User: Which surface of this LuxR family transcriptional regulator does the 63-residue minibinder cover?

Target: MKWLSSTLVAISLALAGPAYSEPIGHSGLIGKWAVDVSRLPIPAEVRPKSVSVTFAEAEGGRLFTRVEVVDPNGAVLYAESVAELNGTPVVVKGNLEADTAAVSMPAPGVLVMQLSRAGVPGSTRIYTVAADRKSMTETAANFGEDGRPVMRTHQFSRVQ

Starting binder: GPEEAGAQMREIIRELMKEGHVGAVVFLAYLFPYPFYLALKQMKREDPEEYERVVAVVEKYKV

Advisor: It covers a set of strands and their adjoining loops. The target offers nonpolar side chains there, such as P41, I42, V69, L77 and V120, among charged ones such as D71, E97 and R117. The structures and binding changes all come from computer predictions, not laboratory measurements.

User: Q8, in the binder's first helix, lies against target R117 and hydrogen-bonds to it. Suppose Q8L is introduced. What happens to binding?

Advisor: It probably weakens, so Q8 stays. Leucine still touches R117 but cannot form the hydrogen bond, a loss that a new bond from binder G20's backbone to target N73 apparently does not repay.

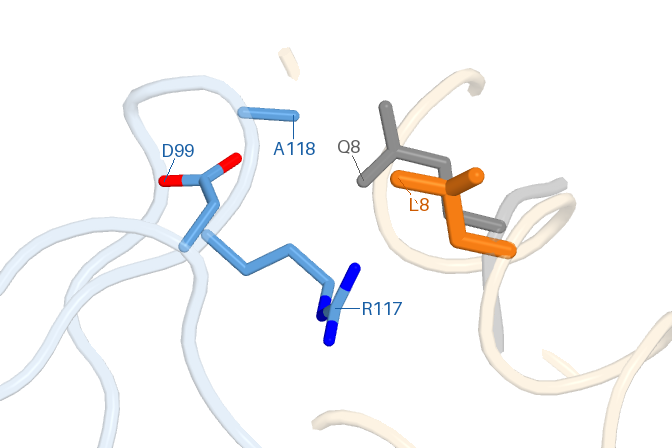
Q8L is shown with target D99, R117 and A118, with the old side chain gray, the new one orange and target residues blue. These views use one predicted model apiece and draw its polar contacts as dashes; the discussion ignores those that don't recur across predictions.

User: Binder Q42, in the third helix, has no lasting contact with the target. Is binding lost with Q42H?

Advisor: No, a gain is predicted, and Q42H becomes the working design, the base for further edits. Histidine makes no lasting contact either, so the contacts don't explain the gain.

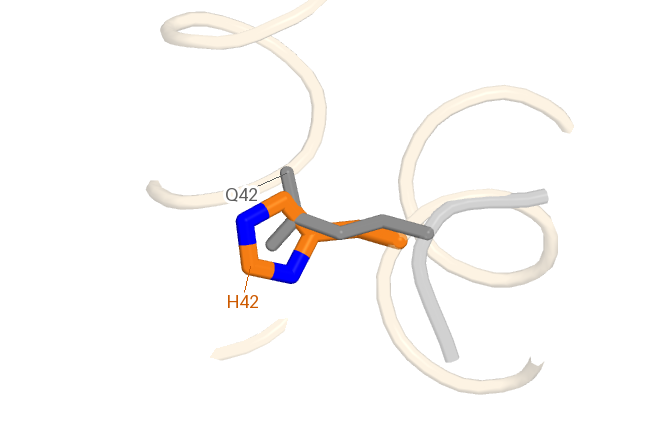
Q42H is shown with no target residue near enough to draw.

User: Y61, in the binder's fourth helix, rests on target P43, E45 and V46 and hydrogen-bonds to E45. Classify binding after Y61M as increased, decreased or unchanged.

Advisor: Greatly decreased, in the prediction, so Y61 stays. Methionine only grazes P43. The broad ring and its hydroxyl probably hold this target loop in a way that a flexible chain cannot, despite some new contacts elsewhere.

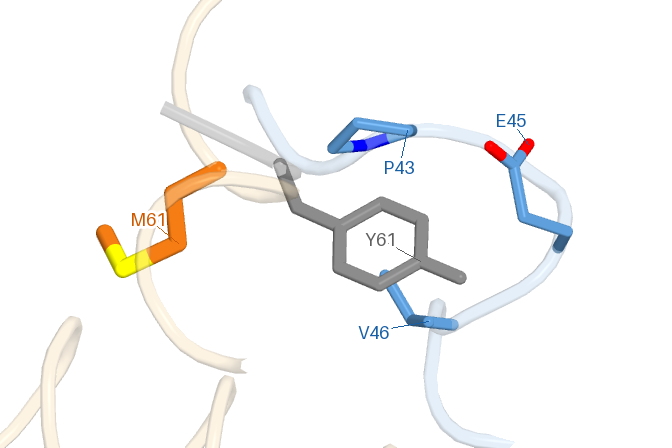
Y61M is shown with target P43, E45 and V46.

User: Binder F32, in the loop after the second helix, touches target L96 and E97. Is F32L likely to reinforce the interaction?

Advisor: No, it is likely left as is, and the edit is set aside. Leucine touches E97 but not L96, which suggests that the ring's contact with L96 adds little.

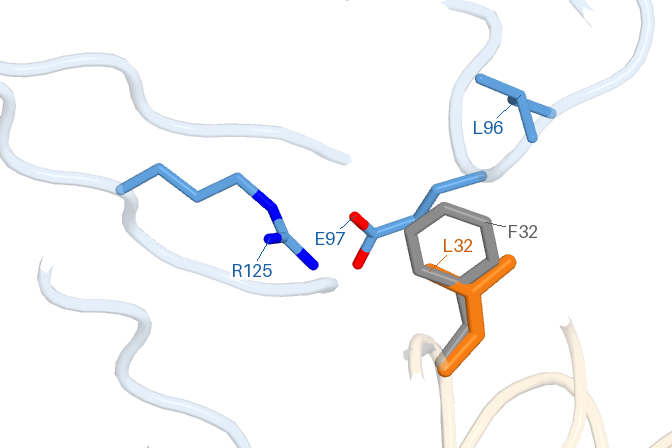
F32L is shown with target L96, E97 and R125.

User: Y30, in the binder's second helix, contacts target P41, I42, R152 and H154, with hydrogen bonds to H154 and, through its backbone, to R152. What would Y30W do to binding?

Advisor: It would probably weaken it, so Y30 stays. Tryptophan keeps the backbone bond and reaches target L40 but loses H154, while binder L31 stops packing against target R125. Either loss may contribute.

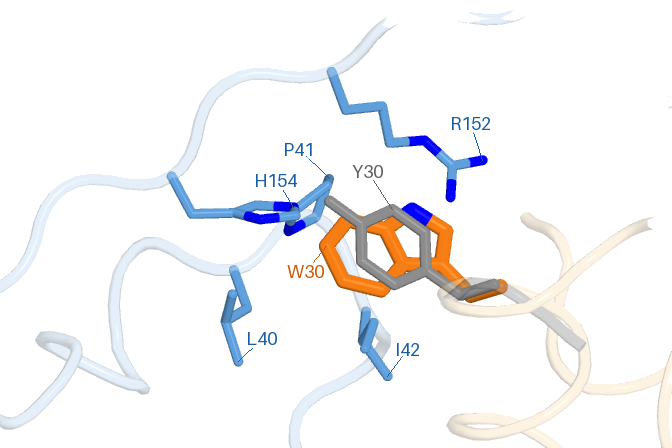
Y30W is shown with target L40, P41, I42, R152 and H154.

User: L38, in the binder's third helix, just brushes target V120. Does L38M cost any binding?

Advisor: Yes, predicted binding declines, and the edit is dropped. Methionine sits more fully against V120, but packing is lost between binder Q8 and target R117, and between binder L31 and target R125. The local gain may come at their expense.

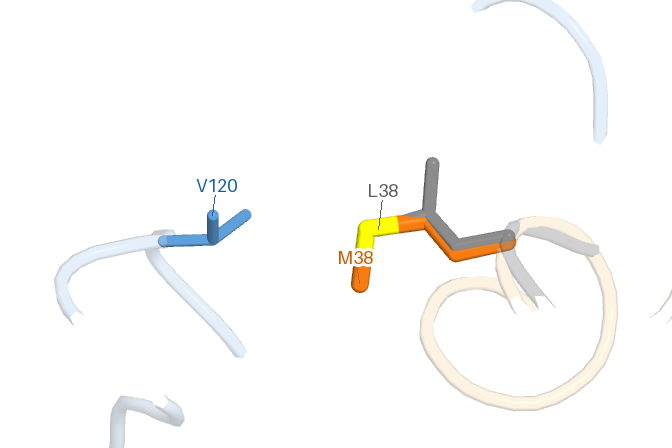
L38M is shown with target V120.

User: Binder F32 still lies against target L96 and E97. Is binding increased, decreased or unchanged by F32S?

Advisor: Increased, as modelled, so F32S joins Q42H in the working design. Serine touches E97, while binder L28 now meets target L96 and binder L38 meets target V120. A small polar residue probably suits the acidic E97 better than phenylalanine or leucine does, and may let the neighbouring helices settle.

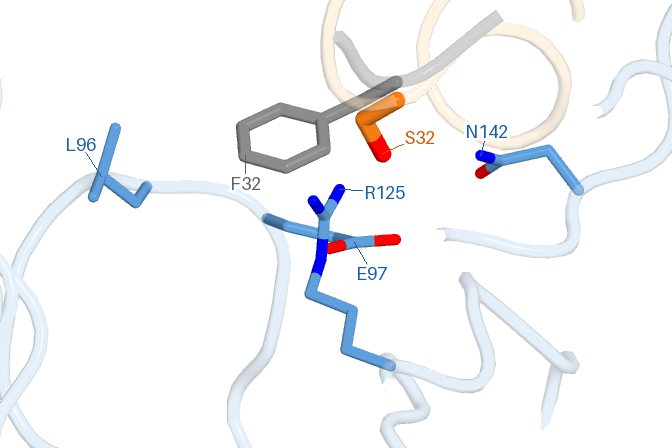
F32S is shown with target L96, E97, R125 and N142.

User: P35, early in the binder's third helix, hardly reaches target P121 and G122. Is P35I likely to strengthen the interaction?

Advisor: Yes, it is predicted to, and P35I is carried forward. Isoleucine lies against target R117 and V120, though binder F27 loses contact with target I42. The gain could come from the new packing or from removing proline's constraint on the backbone.

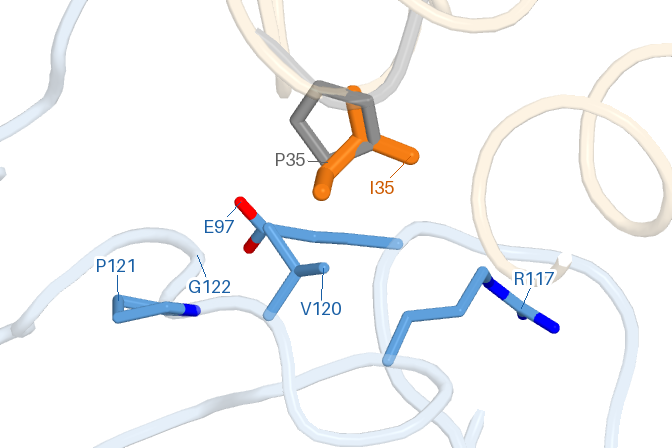
P35I is shown with target E97, R117, V120, P121 and G122.

User: Suppose I35G then removes the side chain resting on target R117 and V120. What happens to binding?

Advisor: Probably little change at all, and the working design keeps I35. Glycine has no stable target contact, and a hydrogen bond that binder S32 makes to target E97 in the working design disappears. Since glycine does about as well as isoleucine, the earlier gain probably owes more to losing proline than to added packing.

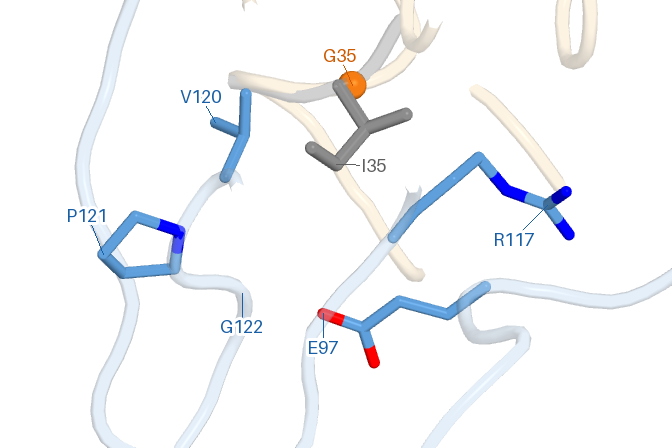
I35G is shown with target E97, R117, V120, P121 and G122.

User: I12, in the binder's first helix, touches target N95. Is binding lost with I12Q?

Advisor: No, it is predicted to be preserved, though the edit is not adopted. Glutamine hydrogen-bonds to target R117 and the backbone of target N95 and L96, while binder S32 loses its bond to target E97. The new bonds may only offset that loss and the cost of taking an amide out of water.

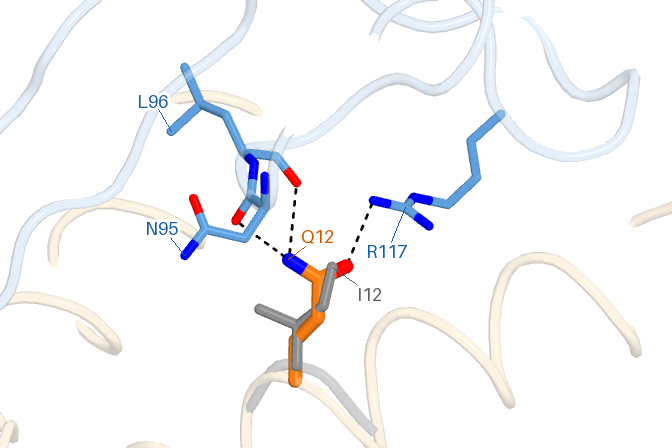
I12Q is shown with target N95, L96 and R117.

User: P2 begins the binder's first helix and rests on target V120. How would you classify binding after P2K?

Advisor: Essentially unchanged in the prediction, so P2 stays. Lysine only skims V120, and binder V63 picks up a contact with target P41. Close packing at binder position 2 seems dispensable.

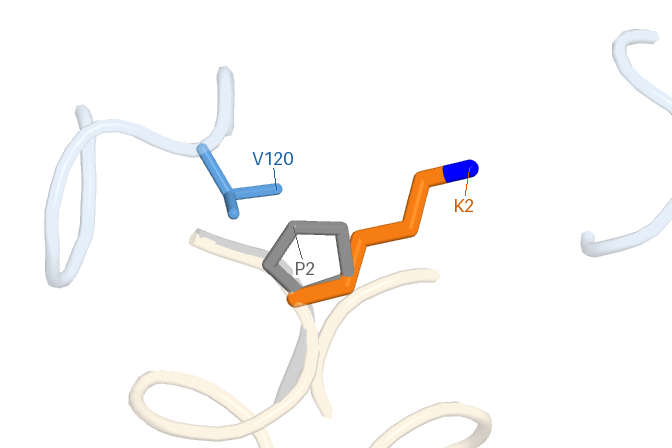
P2K is shown with target V120.

User: Y37, in the binder's third helix, lies against target E145. Is Y37R likely to reinforce the interaction?

Advisor: No, it is expected to stay about the same, and Y37 remains. Arginine keeps the contact and hydrogen-bonds to the backbone of E145, while binder I35 loses touch with target V120. No salt bridge appears, which may be why the opposite charge brings no clear benefit.

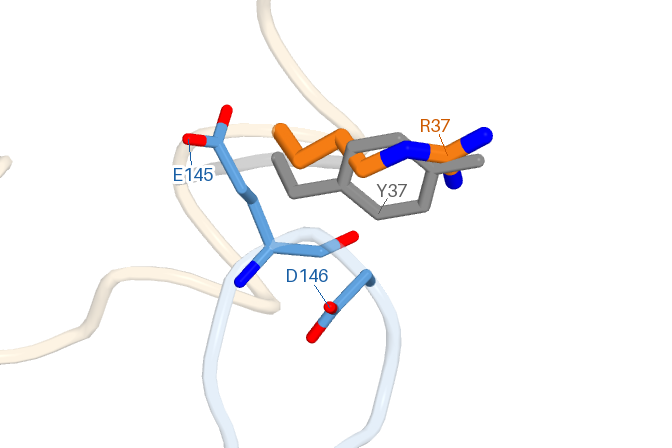
Y37R is shown with target E145 and D146.

User: A24, in the binder's second helix, touches target D71 and L77. What would happen to binding with A24M?

Advisor: Probably very little, so A24 stays. Methionine keeps both contacts and adds target V69 and V70, but binder L31 loses contact with target L96. There seems to be room for a longer side chain, with packing gained in one place traded for packing in another.

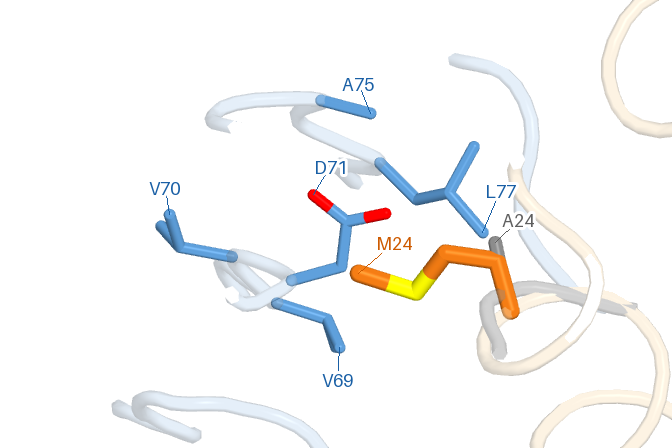
A24M is shown with target V69, V70, D71, A75 and L77.

User: Y34, in the binder's third helix, touches target V120 and makes a backbone-to-backbone hydrogen bond with target F143. Does binding suffer with Y34W?

Advisor: No, computed binding holds about level, and the edit is set aside. Tryptophan exchanges V120 for target E145 and keeps the backbone bond, which may matter more than where the ring lies.

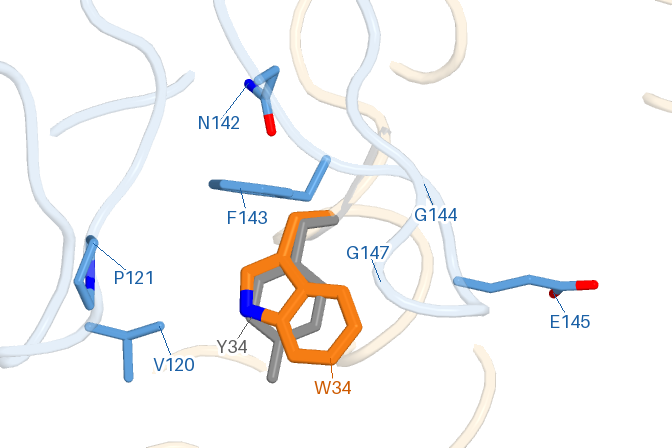
Y34W is shown with target V120, P121, N142, F143, G144, E145 and G147.

User: Binder Y30 still contacts target P41, I42, R152 and H154. With F32S and P35I now present, classify the effect of Y30W on binding.

Advisor: About unchanged in this prediction, and Y30 stays. Tryptophan again reaches target L40 and keeps the backbone bond to R152, but now stays against H154, without hydrogen-bonding to it. That retained packing may explain why an edit that is harmful in the earlier design is tolerated in this one.

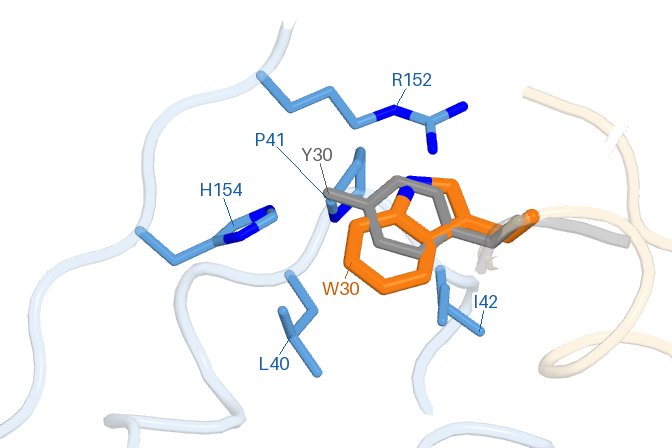
Y30W is shown with target L40, P41, I42, R152 and H154.

User: In the binder's loop, S32 touches target E97 and hydrogen-bonds to it. Is S32N likely to strengthen the interaction?

Advisor: No, it is likely left as is, so S32 remains. Asparagine makes the same contacts with E97, although binder H21 loses its hydrogen bond to target D71. Either small polar side chain appears to serve here.

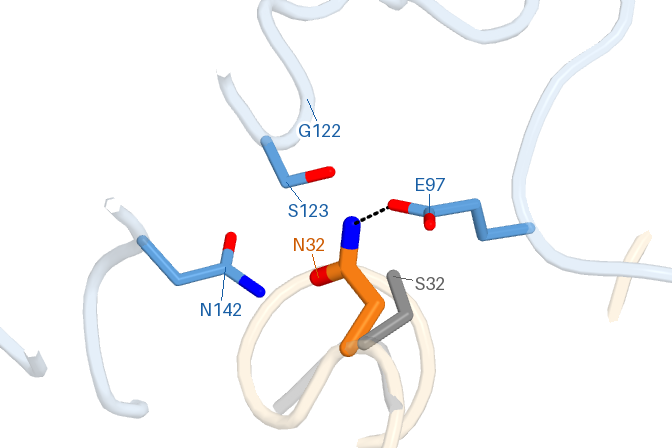
S32N is shown with target E97, G122, S123 and N142.

User: A5, in the binder's first helix, sits against target R117 and V120. Suppose A5W is introduced. How does binding respond?

Advisor: It probably weakens, so A5 stays. Tryptophan keeps only V120. Binder G1 and E4 lose their contacts with target A118, including G1's backbone hydrogen bond, and binder P2 leaves V120. The bulky ring likely pries the start of the helix away.

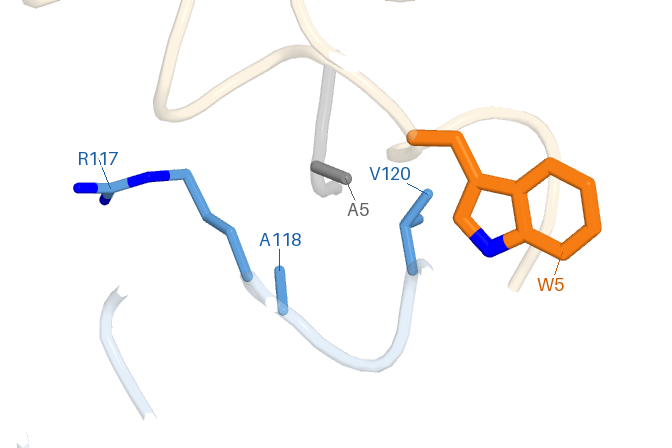
A5W is shown with target R117, A118 and V120.

User: Binder Y34 still touches target V120 and bonds to the backbone of target F143. Is binding lost with Y34A?

Advisor: No, it is expected to be preserved, though the edit is not adopted. Alanine gives up V120 but keeps the backbone bond, and binder F27 regains target I42. Tyrosine, tryptophan and alanine all fare alike, suggesting that this side chain contributes little.

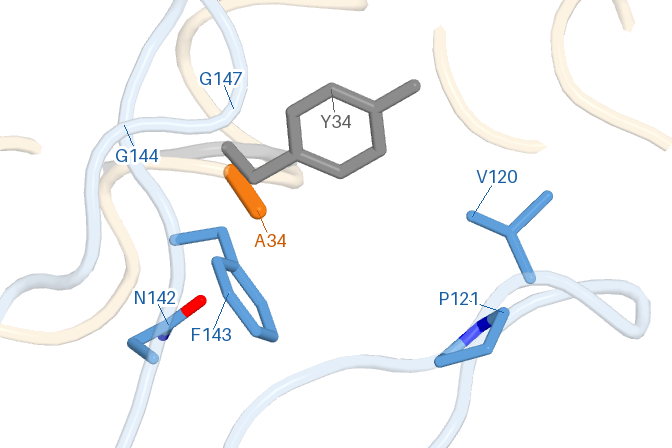
Y34A is shown with target V120, P121, N142, F143, G144 and G147.

User: Which design is best overall?

Advisor: The one carrying F32S/P35I/Q42H. It is predicted to bind far better than the starting binder, and its interface is modelled with confidence.

Final binder: GPEEAGAQMREIIRELMKEGHVGAVVFLAYLSPYIFYLALKHMKREDPEEYERVVAVVEKYKV

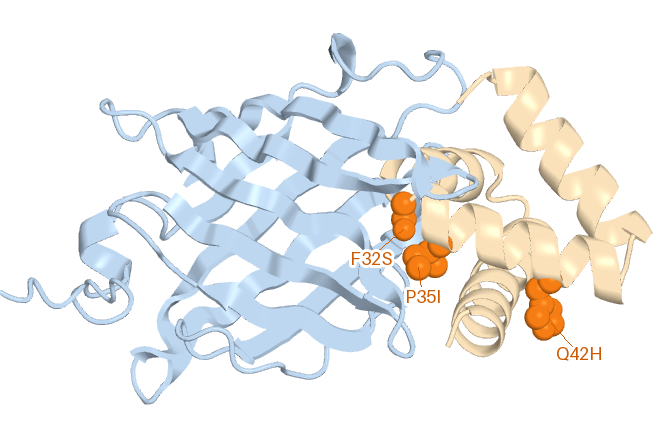
The whole final complex is shown with the target pale blue, the binder pale orange and the side chains of F32S/P35I/Q42H as orange spheres.

User: What does this target want from a binder?

Advisor: The predictions favor tyrosine at binder position 61, against target P43, E45 and V46, and a hydrogen-bonding glutamine at 8, beside target R117. They favor a small residue at 5, and serine or asparagine at 32, next to target E97. Isoleucine and glycine both serve at 35, and tyrosine is the safer ring at 30, by target H154. Histidine is preferred to glutamine at 42, for no evident reason.

Binder H21 bonds to target D71, while binder F27, L28 and L31 cover nonpolar target residues including V69, L77 and L96, but no edit tests these positions. Binder positions 2, 12, 24, 34 and 37 tolerate the replacements tried, and extra contacts there bring no clear predicted gain.

The predictions argue most strongly against trading the ring at 61 for methionine. They also disfavor leucine at 8, tryptophan at 5, methionine at 38, proline at 35 and a large nonpolar side chain at 32.